The target was the antirestriction protein ArdR from Marinobacter.

Target sequence: MNDHTNCIRLAQAWRDDRPQLAGTGFVVVCNDQSCGWINMIRNPECWAPGCIAVGTNGDLWQAMGGNDYDGAARWERITHTTENDQ

Starting antibody Fv, numbered sequentially along each chain: VH: QVQLQQSGPGLVKPSQTLSLTCGISGDSINDEYYEWNWLRQSPSRGLEWLGRTHYLEVPYNDYAVSMKSRITINPDTSRNQFSLQLNSVTPEDTAVYYCARTDYRFFRFGSFAFDVWGRGTLVTVSS VL: QSVLTQPPSASGTPGQRVTISCSGSSSNIGSNGANWYQQVPGKPPKLLIYYNNRRPSGVSDRFSGSKSGTSASLAISGLQSEDEADYYCEAWDSSLKGAVFGGGTKLTVL

The two are predicted to dock like this:
Amino acid sequence: MNDHTNCIRLAQAWRDDRPQLAGTGFVVVCNDQSCGWINMIRNPECWAPGCIAVGTNGDLWQAMGGNDYDGAARWERITHTTENDQ
Amino acid sequence: QVQLQQSGPGLVKPSQTLSLTCGISGDSINDEYYEWNWLRQSPSRGLEWLGRTHYLEVPYNDYAVSMKSRITINPDTSRNQFSLQLNSVTPEDTAVYYCARTDYRFFRFGSFAFDVWGRGTLVTVSS
Amino acid sequence: QSVLTQPPSASGTPGQRVTISCSGSSSNIGSNGANWYQQVPGKPPKLLIYYNNRRPSGVSDRFSGSKSGTSASLAISGLQSEDEADYYCEAWDSSLKGAVFGGGTKLTVL
């Protein structure tokens, strides 16, 4: 199973318990566990490298760089276009 | 210097509602780095986490499963404080109640630490 | 019954190294790591170690932590009389969807 499919499923389950957050922000999924919610992509240092921020409408970002001690260095948007962009 | 100042009555009758307030100084309740928690401690049950609130644009709450039917935590951004309401109390709810802060920057893999604590409020439930 | 299991007591003499164990499960310490608190009687808990082995600012490097599988350990080196306190481990439990605590360990400095 693709990690993105499972992250999307976990994020939706998290939102289903919290209707006031439906359709907004990002659910952060780390190691196959929903870990929190952020209103916008920011503060990568709060998260371990490899965490996925799951937005609405397929918007996905991954915490990149850094290390587990200092947290991630940045968020990078996950895209499906790899052949024509550079 | 972040400090948490708790207030509320120390004696509550069975079947009534326990209400406590935690004032925050040195931080803002809607700071994106922090979550705000209630816990309690008794000799018979030890330390127990009751729930938390997080407020940015839209507040959200998580409650311990055992408490969900009776508990409400409310942020109040205008007064920079948050409250605990626990309904239908029994003598088993007698405990020292604490408010506490979680530093969101160290929230990883579901790890969850309480880095600043209020001084505690003893609440006795007795007729 | 505490979800995390700690020995009820521990002791040592000044200058010694003492360890306190905490036994959990895959749904808590195993997946999420452990935090440690010191509580002096009459006061709230104070965070000593978060996420297994990390110290918040202002905590002495005499305190250290580790994790092995589903168990965690707190070590106190250079034991001092002011280290007499109760020590609690804590972890997030993914099955219970909340923080869970050990029953505490009373440390006596002889």
């Amino acid at each position: 199973m693709n990690d993105h499919t499972n992250c999307i499923r976990l994020a939706q389950a998290w939102r289903d318990d919290r209707p006031q957050l439906a359709g907004t922000g990002f659910v952060v999924v780390c190691n196959d566990q929903s870990c929190g919610w952020i209103n916008m992509i920011r503060n990568p240092e709060c998260w371990a490298p490899g965490c996925i921020a799951v937005g609405t409408n397929g918007d996905l970002w991954q915490a990149m760089g850094g290390n587990d001690y200092d947290g991630a260095a940045r968020w990078e948007r996950i895209t499906h276009t790899t052949e024509n962009d550079q | 210097q972040v400090q948490l100042q708790q207030s509320g009555p120390g004696l509550v009758k069975p079947s009534q509602t326990l209400s406590l307030t935690c004032g925050i100084s040195g931080d803002s309740i809607n700071d994106e780095y922090y979550e705000w928690n209630w816990l309690r401690q008794s000799p018979s049950r030890g330390l127990e986490w009751l729930g938390r609130t997080h407020y940015l644009e839209v507040p959200y709450n998580d409650y311990a499963v055992s408490m969900k039917s009776r508990i409400t935590i409310n942020p109040d951004t205008s007064r920079n404080q948050f409250s605990l309401q626990l309904n239908s109390v029994t003598p088993e709810d007698t405990a020292v109640y604490y408010c506490a802060r979680t530093d969101y920057r160290f929230f990883r893999f579901g790890s969850f630490a309480f880095d600043v604590w209020g001084r505690g409020t003893l609440v006795t439930v007795s007729s | 019954q505490s979800v995390l299991t700690q020995p009820p007591s521990a002791s040592g003499t000044p200058g010694q190294r003492v360890t306190i164990s905490c036994s959990g499960s895959s749904s808590n310490i195993g997946s999420n790591g452990a935090n440690w608190y010191q509580q002096v009687p009459g006061k709230p808990p104070k965070l000593l170690i978060y996420y297994n082995n990390r110290r918040p600012s202002g905590v002495s490097d005499r305190f250290s932590g580790s994790k092995s599988g589903t168990s965690a350990s707190l070590a106190i080196s250079g034991l001092q009389s002011e280290d007499e306190a109760d020590y609690y481990c804590e972890a997030w439990d993914s099955s219970l969807k909340g923080a869970v605590f050990g029953g505490g360990t009373k440390l006596t400095v002889l």

All structures and binding outcomes here were computed, and none came from an assay.

## Trial 1: light-chain Ser94

Light-chain p.Ser94Thr in CDR-L3 ranked about level with the starting design, which remained the reference (the best design so far). Serine hydrogen-bonded to target Gln33, whereas threonine, with its extra methyl group, packed against it, apparently an even trade.

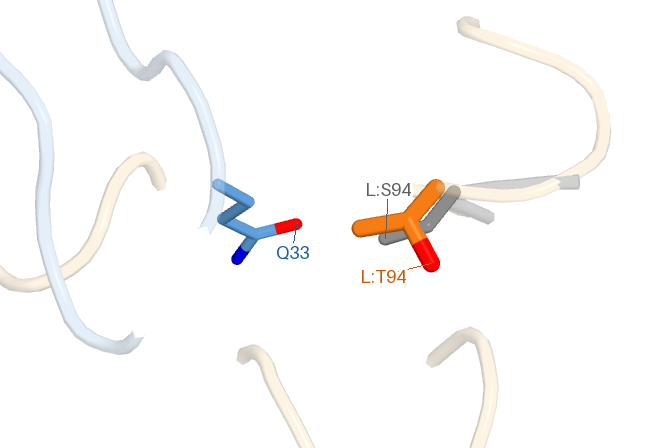
Light-chain p.Ser94Thr beside target Gln33, with the old side chain gray, the new one orange and the target blue. Throughout, dashed lines are the polar contacts of just the one model drawn; the text counts only contacts that most of the models share.

## Trial 2: heavy-chain Tyr104, Arg108 and Phe109

With heavy-chain p.Tyr104Leu, p.Arg108Lys and p.Phe109Asn in CDR-H3, the modelled interface improved, and all three entered the reference.

Leu104 packed against target Cys46, which the tyrosine had only grazed. Arg108 had rested on target Ala48 and hydrogen-bonded to the Tyr69 backbone. Lysine kept Ala48, bonded to the Glu45 backbone instead, and lay against Asp70 and Gly71, an acidic neighbourhood suited to its charge. Asn109 only brushed target Ala48 and Asp68, where phenylalanine had packed.

Elsewhere, heavy-chain Leu56 gained target Trp37 and Ile38, while heavy-chain Val58 and Arg105 lost packing. No single mutation could be credited.

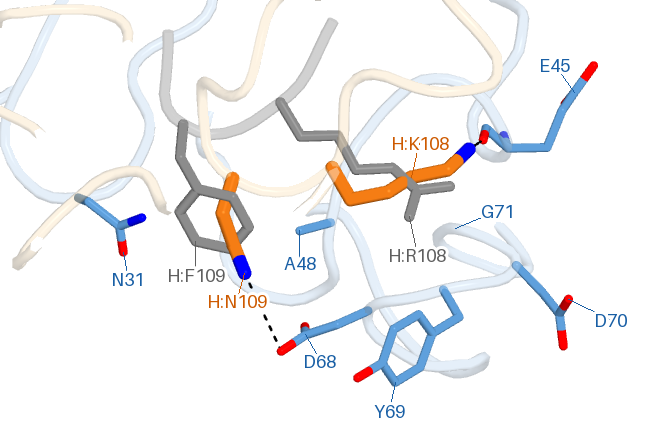
Heavy-chain p.Arg108Lys and p.Phe109Asn with target Glu45, Ala48 and Asp68 through Gly71.

## Trial 3: heavy-chain Glu57

Heavy-chain p.Glu57His in CDR-H2 ranked lower than the reference. Glutamate had hydrogen-bonded to target Asn39, and a histidine ring may have been unable to stand in for the flexible carboxylate. The variant could not be placed reliably on the target, so this remained a guess.

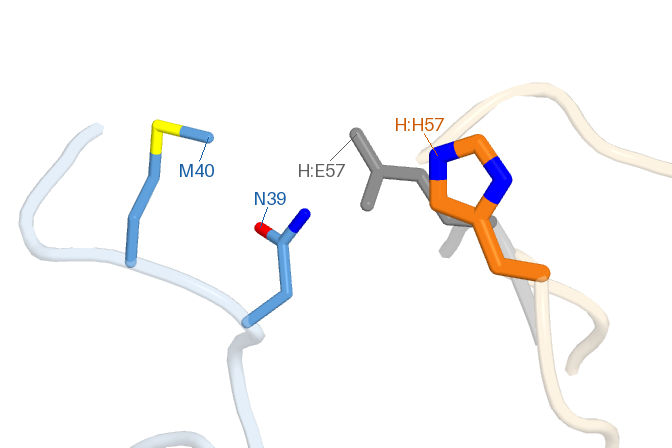
Heavy-chain p.Glu57His near target Asn39 and Met40.

## Trial 4: heavy-chain Arg52 and Tyr60, light-chain Tyr51

Heavy-chain p.Arg52Tyr and p.Tyr60Ser in CDR-H2, with light-chain p.Tyr51Asn in CDR-L2, made predicted binding far weaker. No dependable binding arrangement emerged.

In the reference, heavy-chain Arg52 skimmed target Cys35, heavy-chain Tyr60 covered target Trp14, Leu21 and Trp37, and light-chain Tyr51 lay against target Asp68 and Tyr69. Replacing those rings with small polar groups plausibly removed useful packing, though the effects were not separated.

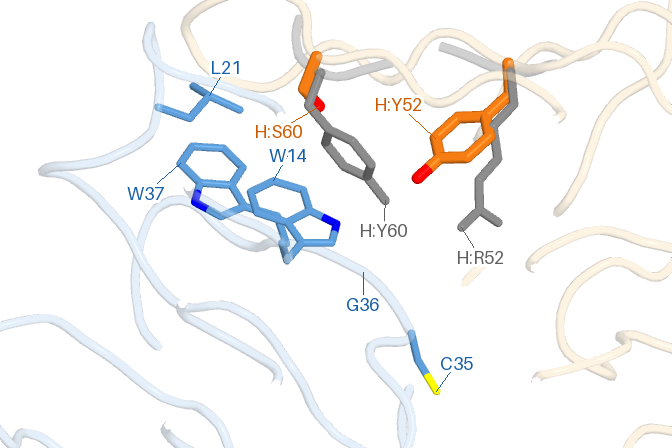
Heavy-chain p.Tyr60Ser and p.Arg52Tyr, overlaid on the earlier design's pose, with target Trp14, Leu21, Cys35 and Trp37.

## Trial 5: light-chain Trp92

Light-chain p.Trp92Arg in CDR-L3 was predicted to boost binding greatly and was carried forward. Tryptophan had hardly reached target Gln33, whereas arginine packed against target Cys35. No salt bridge appeared, so its long, flexible shape may have mattered more than its charge.

The heavy-chain contacts shifted too: Leu56 gained target Arg42, Lys108 bonded to the target Asp70 backbone, and Asn109 settled against target Cys30, while Phe112 left target Cys35.

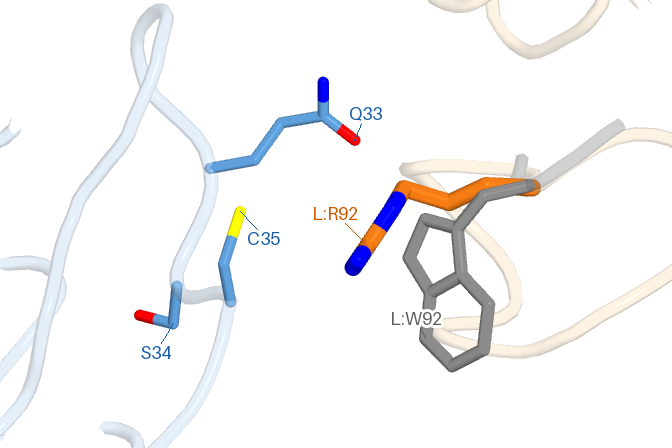
Light-chain p.Trp92Arg with target Gln33, Ser34 and Cys35.

## Trial 6: light-chain Ser94

On the updated reference, light-chain p.Ser94Thr again left the ranking essentially unchanged and was not kept. Serine now packed against target Gln33, and threonine did the same while adding a hydrogen bond. An extra bond can be worth little when it merely replaces one to water.

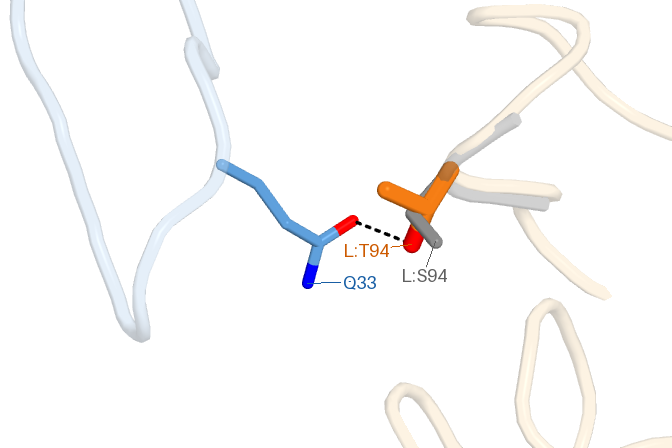
Light-chain p.Ser94Thr next to target Gln33.

## Trial 7: heavy-chain Tyr33

The modelled interface deteriorated with heavy-chain p.Tyr33Arg in CDR-H1. Tyrosine had hydrogen-bonded to target Asn43 and Glu45 while packing against Asn43 and Cys46. Arginine retained only Cys46 and formed no salt bridge with Glu45, and heavy-chain Leu56 lost target Arg42. Contacts gained by heavy-chain Glu32 and Lys108 evidently did not make up for the ring and its hydroxyl.

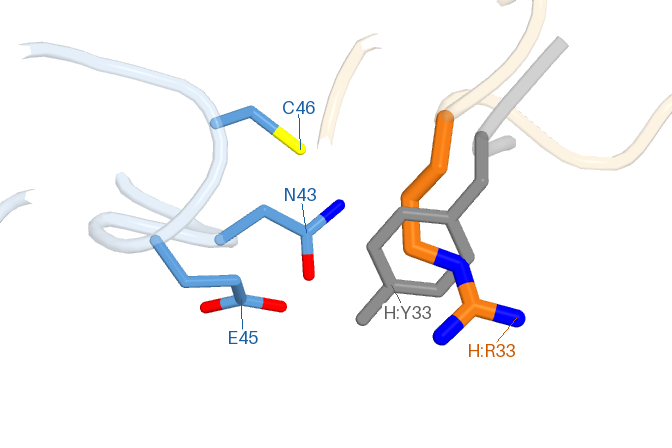
Heavy-chain p.Tyr33Arg with target Asn43, Glu45 and Cys46.

## Trial 8: heavy-chain Leu104

Heavy-chain p.Leu104Ile made the design less likely to bind, by the model. Both isomers packed against target Cys46, so the direct contact did not explain this. Nearby, heavy-chain Lys108 lost its bond to the target Asp70 backbone and gained packing against target Glu45, hinting that branching closer to the backbone nudged the loop.

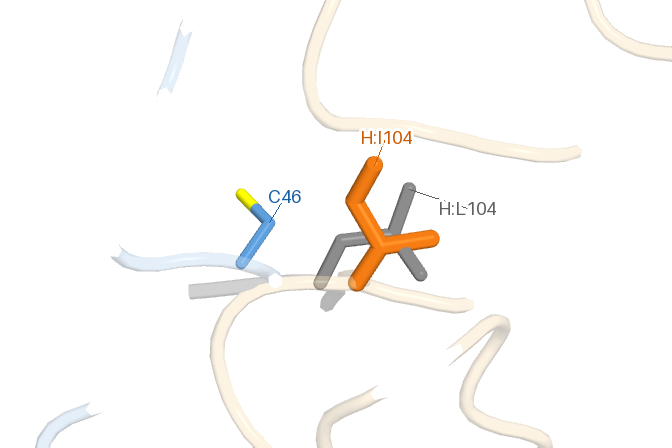
Heavy-chain p.Leu104Ile beside target Cys46.

## Trial 9: heavy-chain Glu57, Tyr60 and Lys108

Together, heavy-chain p.Glu57Leu, p.Tyr60Arg and p.Lys108Arg ranked far lower. The complex was too uncertain for new contacts to be read. Leucine could not supply glutamate's hydrogen bond to target Asn39, and Arg60 put a charge where tyrosine had faced a hydrophobic patch. Arg108 may also have disturbed lysine's bonds to the target Glu45 and Asp70 backbones. Any of these could have contributed.

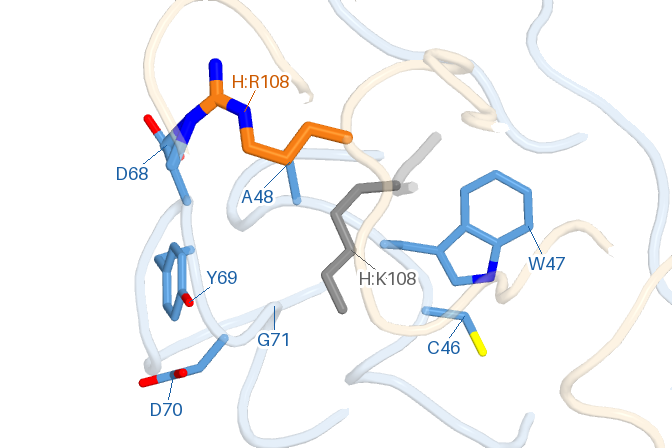
Heavy-chain p.Lys108Arg with target Cys46 through Ala48 and Asp68 through Gly71.

## Trial 10: heavy-chain Tyr60

Predicted binding was stronger with heavy-chain p.Tyr60Trp, which joined the reference. Tryptophan kept the packing against target Trp14, Gly36 and Trp37, gave up Leu21, and added a hydrogen bond to the Trp37 backbone. The indole probably suited this patch by pairing a broad aromatic face with an NH donor. Heavy-chain Arg52 also gained a bond to the target Cys35 backbone, as did heavy-chain Glu32 to target Asn43.

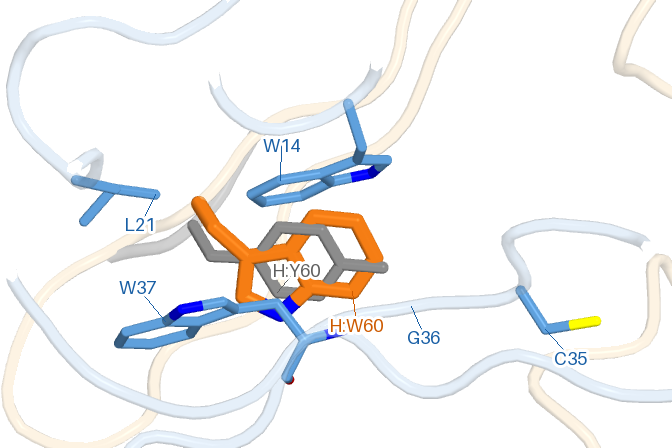
Heavy-chain p.Tyr60Trp among target Trp14, Leu21, Gly36 and Trp37.

## Trial 11: heavy-chain Tyr33

Heavy-chain p.Tyr33Lys was predicted to diminish binding sharply. Lysine only grazed target Asn43, giving up tyrosine's hold on Asn43, Glu45 and Cys46. CDR-H2 also gained contacts at target Gln20 and Leu21 while losing some at Cys35, Trp37 and Ile38. As with arginine, a flexible cation seemed a poor substitute for the ring.

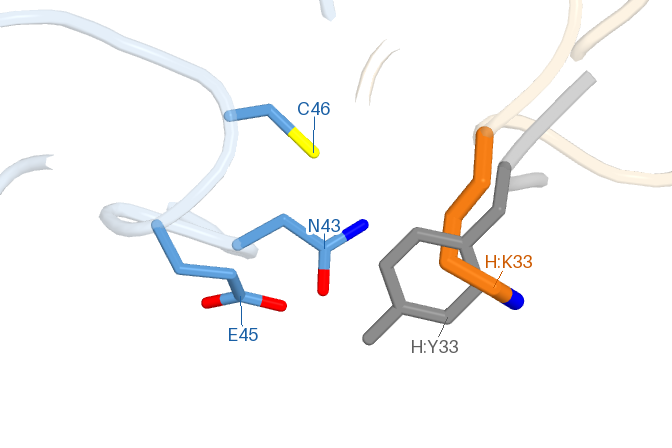
Heavy-chain p.Tyr33Lys with target Asn43, Glu45 and Cys46.

## Trial 12: heavy-chain Trp60 and Asn109, light-chain Ser95

With heavy-chain p.Trp60Phe and p.Asn109Phe plus light-chain p.Ser95Arg in CDR-L3, the modelled interface deteriorated markedly.

Phe60 still covered the hydrophobic patch but had no side-chain donor for the target Trp37 backbone. Asn109 had by now nestled against target Cys30 and Trp47, bonding to the Ala48 backbone and, through its own backbone, to that of Cys46. Phe109 instead lay against target Asn31, Ala48 and Asp68 without those bonds. Light-chain position 95 made no lasting contact either way. The lost backbone bonds were a plausible cause, despite new bonds from light-chain Arg92.

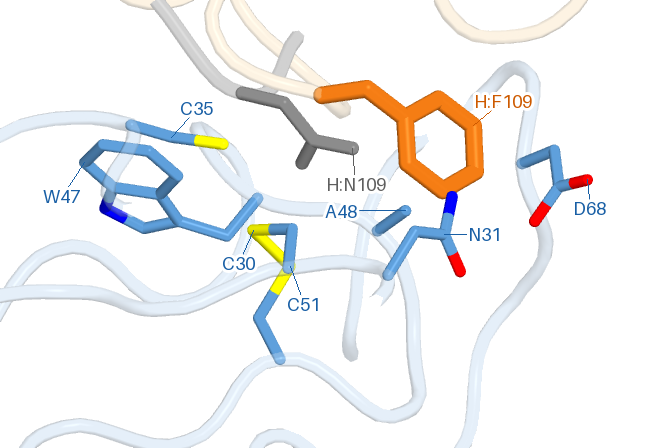
Heavy-chain p.Asn109Phe with target Cys30, Asn31, Trp47, Ala48 and Asp68.

## Trial 13: heavy-chain Glu35, Lys108 and Asn109

A variant carrying heavy-chain p.Glu35Tyr in CDR-H1, p.Lys108Arg and p.Asn109Phe was far less likely to bind, by the model.

Tyr35 bonded to the target Cys35 backbone, whereas glutamate had lacked a stable partner, but heavy-chain Arg52 and Trp60 lost their bonds to the target backbone. Arg108 bonded to the backbone of target Tyr69 in place of Asp70, and Phe109 again forfeited asparagine's contacts. Sharing Phe109 with the previous trial made that residue a suspect without isolating it.

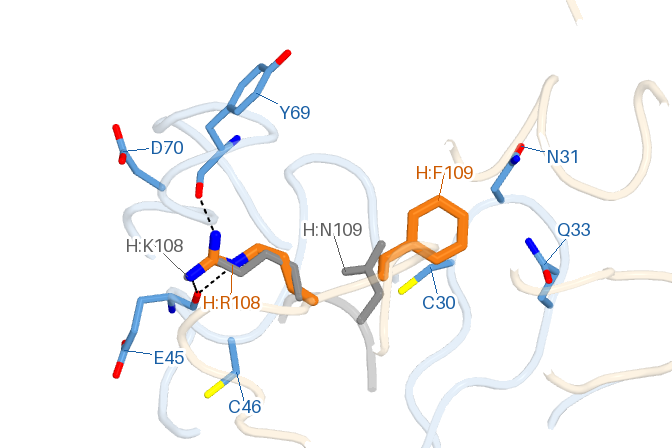
Heavy-chain p.Lys108Arg and p.Asn109Phe with target Cys30, Asn31, Glu45, Cys46, Tyr69 and Asp70.

## Trial 14: heavy-chain Tyr33, Leu56 and Asn61

Heavy-chain p.Tyr33Gly, with p.Leu56Tyr and p.Asn61Arg in CDR-H2, left predicted binding much weaker. Glycine retained none of the tyrosine's contacts. Leu56 had spanned target Trp37, Ile38, Asn39 and Arg42, but Tyr56 held only Arg42. Arg61 skimmed target Arg18 and Gln20 without the backbone bond that Asn61 had made to Arg18. Earlier trials pointed to losing Tyr33 as at least part of the cost.

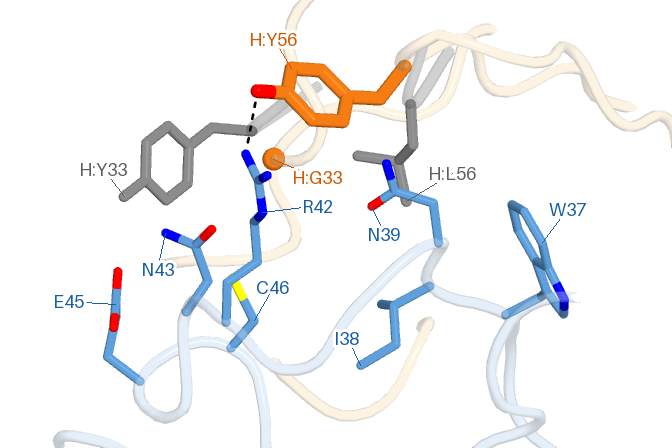
Heavy-chain p.Leu56Tyr and p.Tyr33Gly with target Trp37 through Asn39, Arg42, Asn43, Glu45 and Cys46.

## Trial 15: heavy-chain Glu32

Heavy-chain p.Glu32His in CDR-H1 made little difference to predicted binding, and the reference stood. Glutamate's salt bridge to target Arg42 and hydrogen bond to Asn43 gave way to packing against Arg42. Heavy-chain Tyr33 also lost its bond to target Asn43, suggesting that these polar contacts were replaceable.

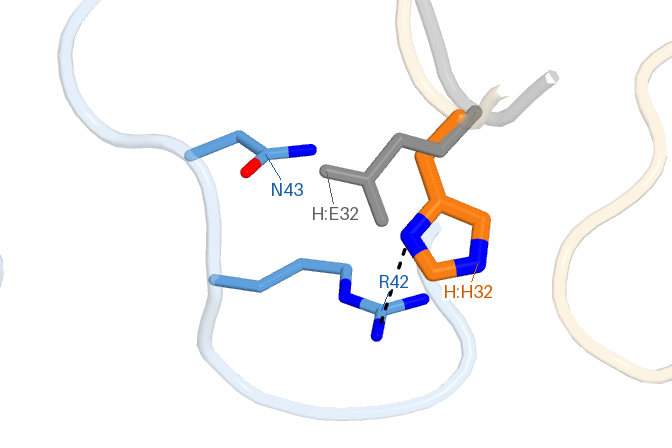
Heavy-chain p.Glu32His beside target Arg42 and Asn43.

## Trial 16: heavy-chain Glu32

Heavy-chain p.Glu32Thr ranked alongside the reference and was not adopted. Threonine kept the bond to target Asn43, while heavy-chain Glu57 took over the salt bridge with target Arg42. Other gains and losses, including lost contacts at target Cys35, apparently balanced out.

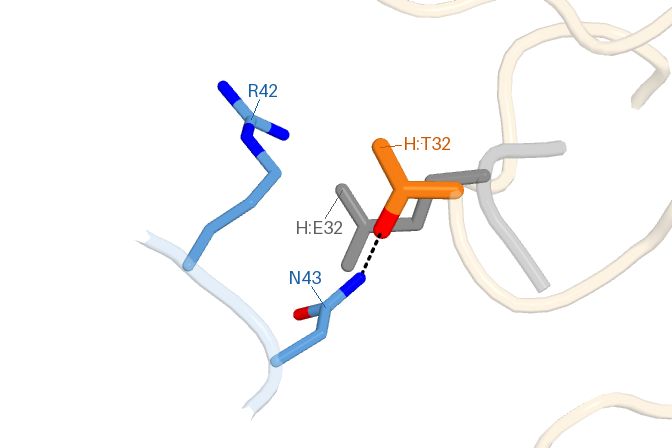
Heavy-chain p.Glu32Thr beside target Arg42 and Asn43.

## Trial 17: light-chain Tyr51

Predicted binding held steady with light-chain p.Tyr51Lys, so the reference was retained. Tyrosine by now only brushed target Tyr69, and lysine's hydrogen bond to the target Asp68 backbone brought no evident benefit.

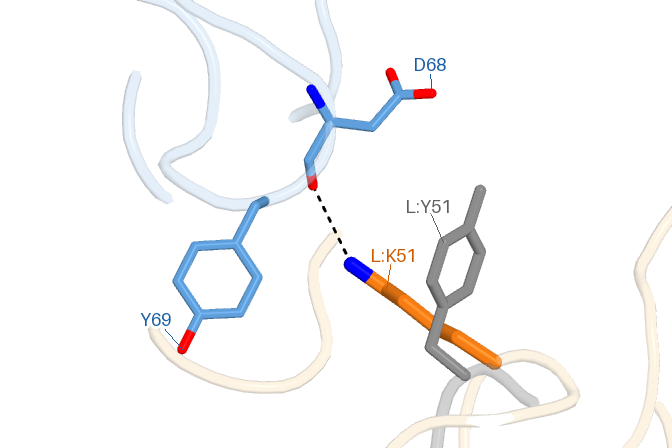
Light-chain p.Tyr51Lys near target Asp68 and Tyr69.

## The final design and what the predictions favored

The best design combined heavy-chain p.Tyr60Trp, p.Tyr104Leu, p.Arg108Lys and p.Phe109Asn with light-chain p.Trp92Arg. It ranked far higher than the start, and its interface was predicted with confidence.

Final sequence: VH: QVQLQQSGPGLVKPSQTLSLTCGISGDSINDEYYEWNWLRQSPSRGLEWLGRTHYLEVPWNDYAVSMKSRITINPDTSRNQFSLQLNSVTPEDTAVYYCARTDLRFFKNGSFAFDVWGRGTLVTVSS VL: QSVLTQPPSASGTPGQRVTISCSGSSSNIGSNGANWYQQVPGKPPKLLIYYNNRRPSGVSDRFSGSKSGTSASLAISGLQSEDEADYYCEARDSSLKGAVFGGGTKLTVL

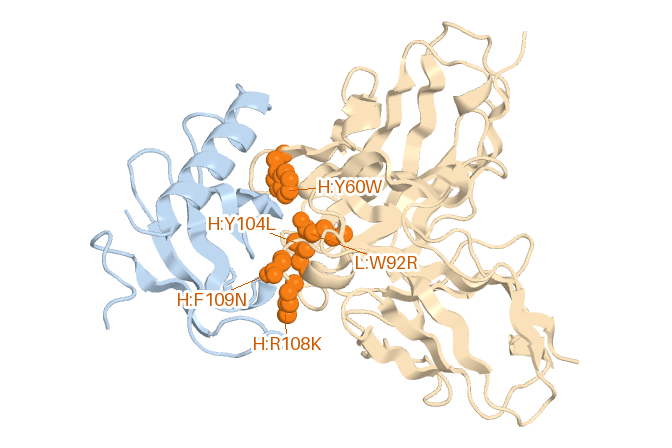
The final complex, with the target pale blue, the binder pale orange and side chains that differ from the start as orange spheres.

Single mutations gave the clearest lessons. The predictions favored tryptophan at heavy-chain 60, covering target Trp14 and Trp37 while bonding to the backbone, and arginine at light-chain 92, reaching target Cys35. Around target Cys46, they preferred tyrosine at heavy-chain 33 and leucine over isoleucine at heavy-chain 104. Facing target Asn39, glutamate outranked histidine at heavy-chain 57.

On the weaker evidence of combined mutations, they favored aliphatic packing from heavy-chain Leu56 and hydrogen bonds to the target backbone from heavy-chain Lys108 and Asn109. Heavy-chain 32 and light-chain 51 and 94 tolerated the single substitutions tried.

The predictions argued against flexible cations at heavy-chain 33 and, more tentatively, against giving up the hydrogen-bonding aromatic at heavy-chain 60 or placing bulky rings at heavy-chain 56 and 109.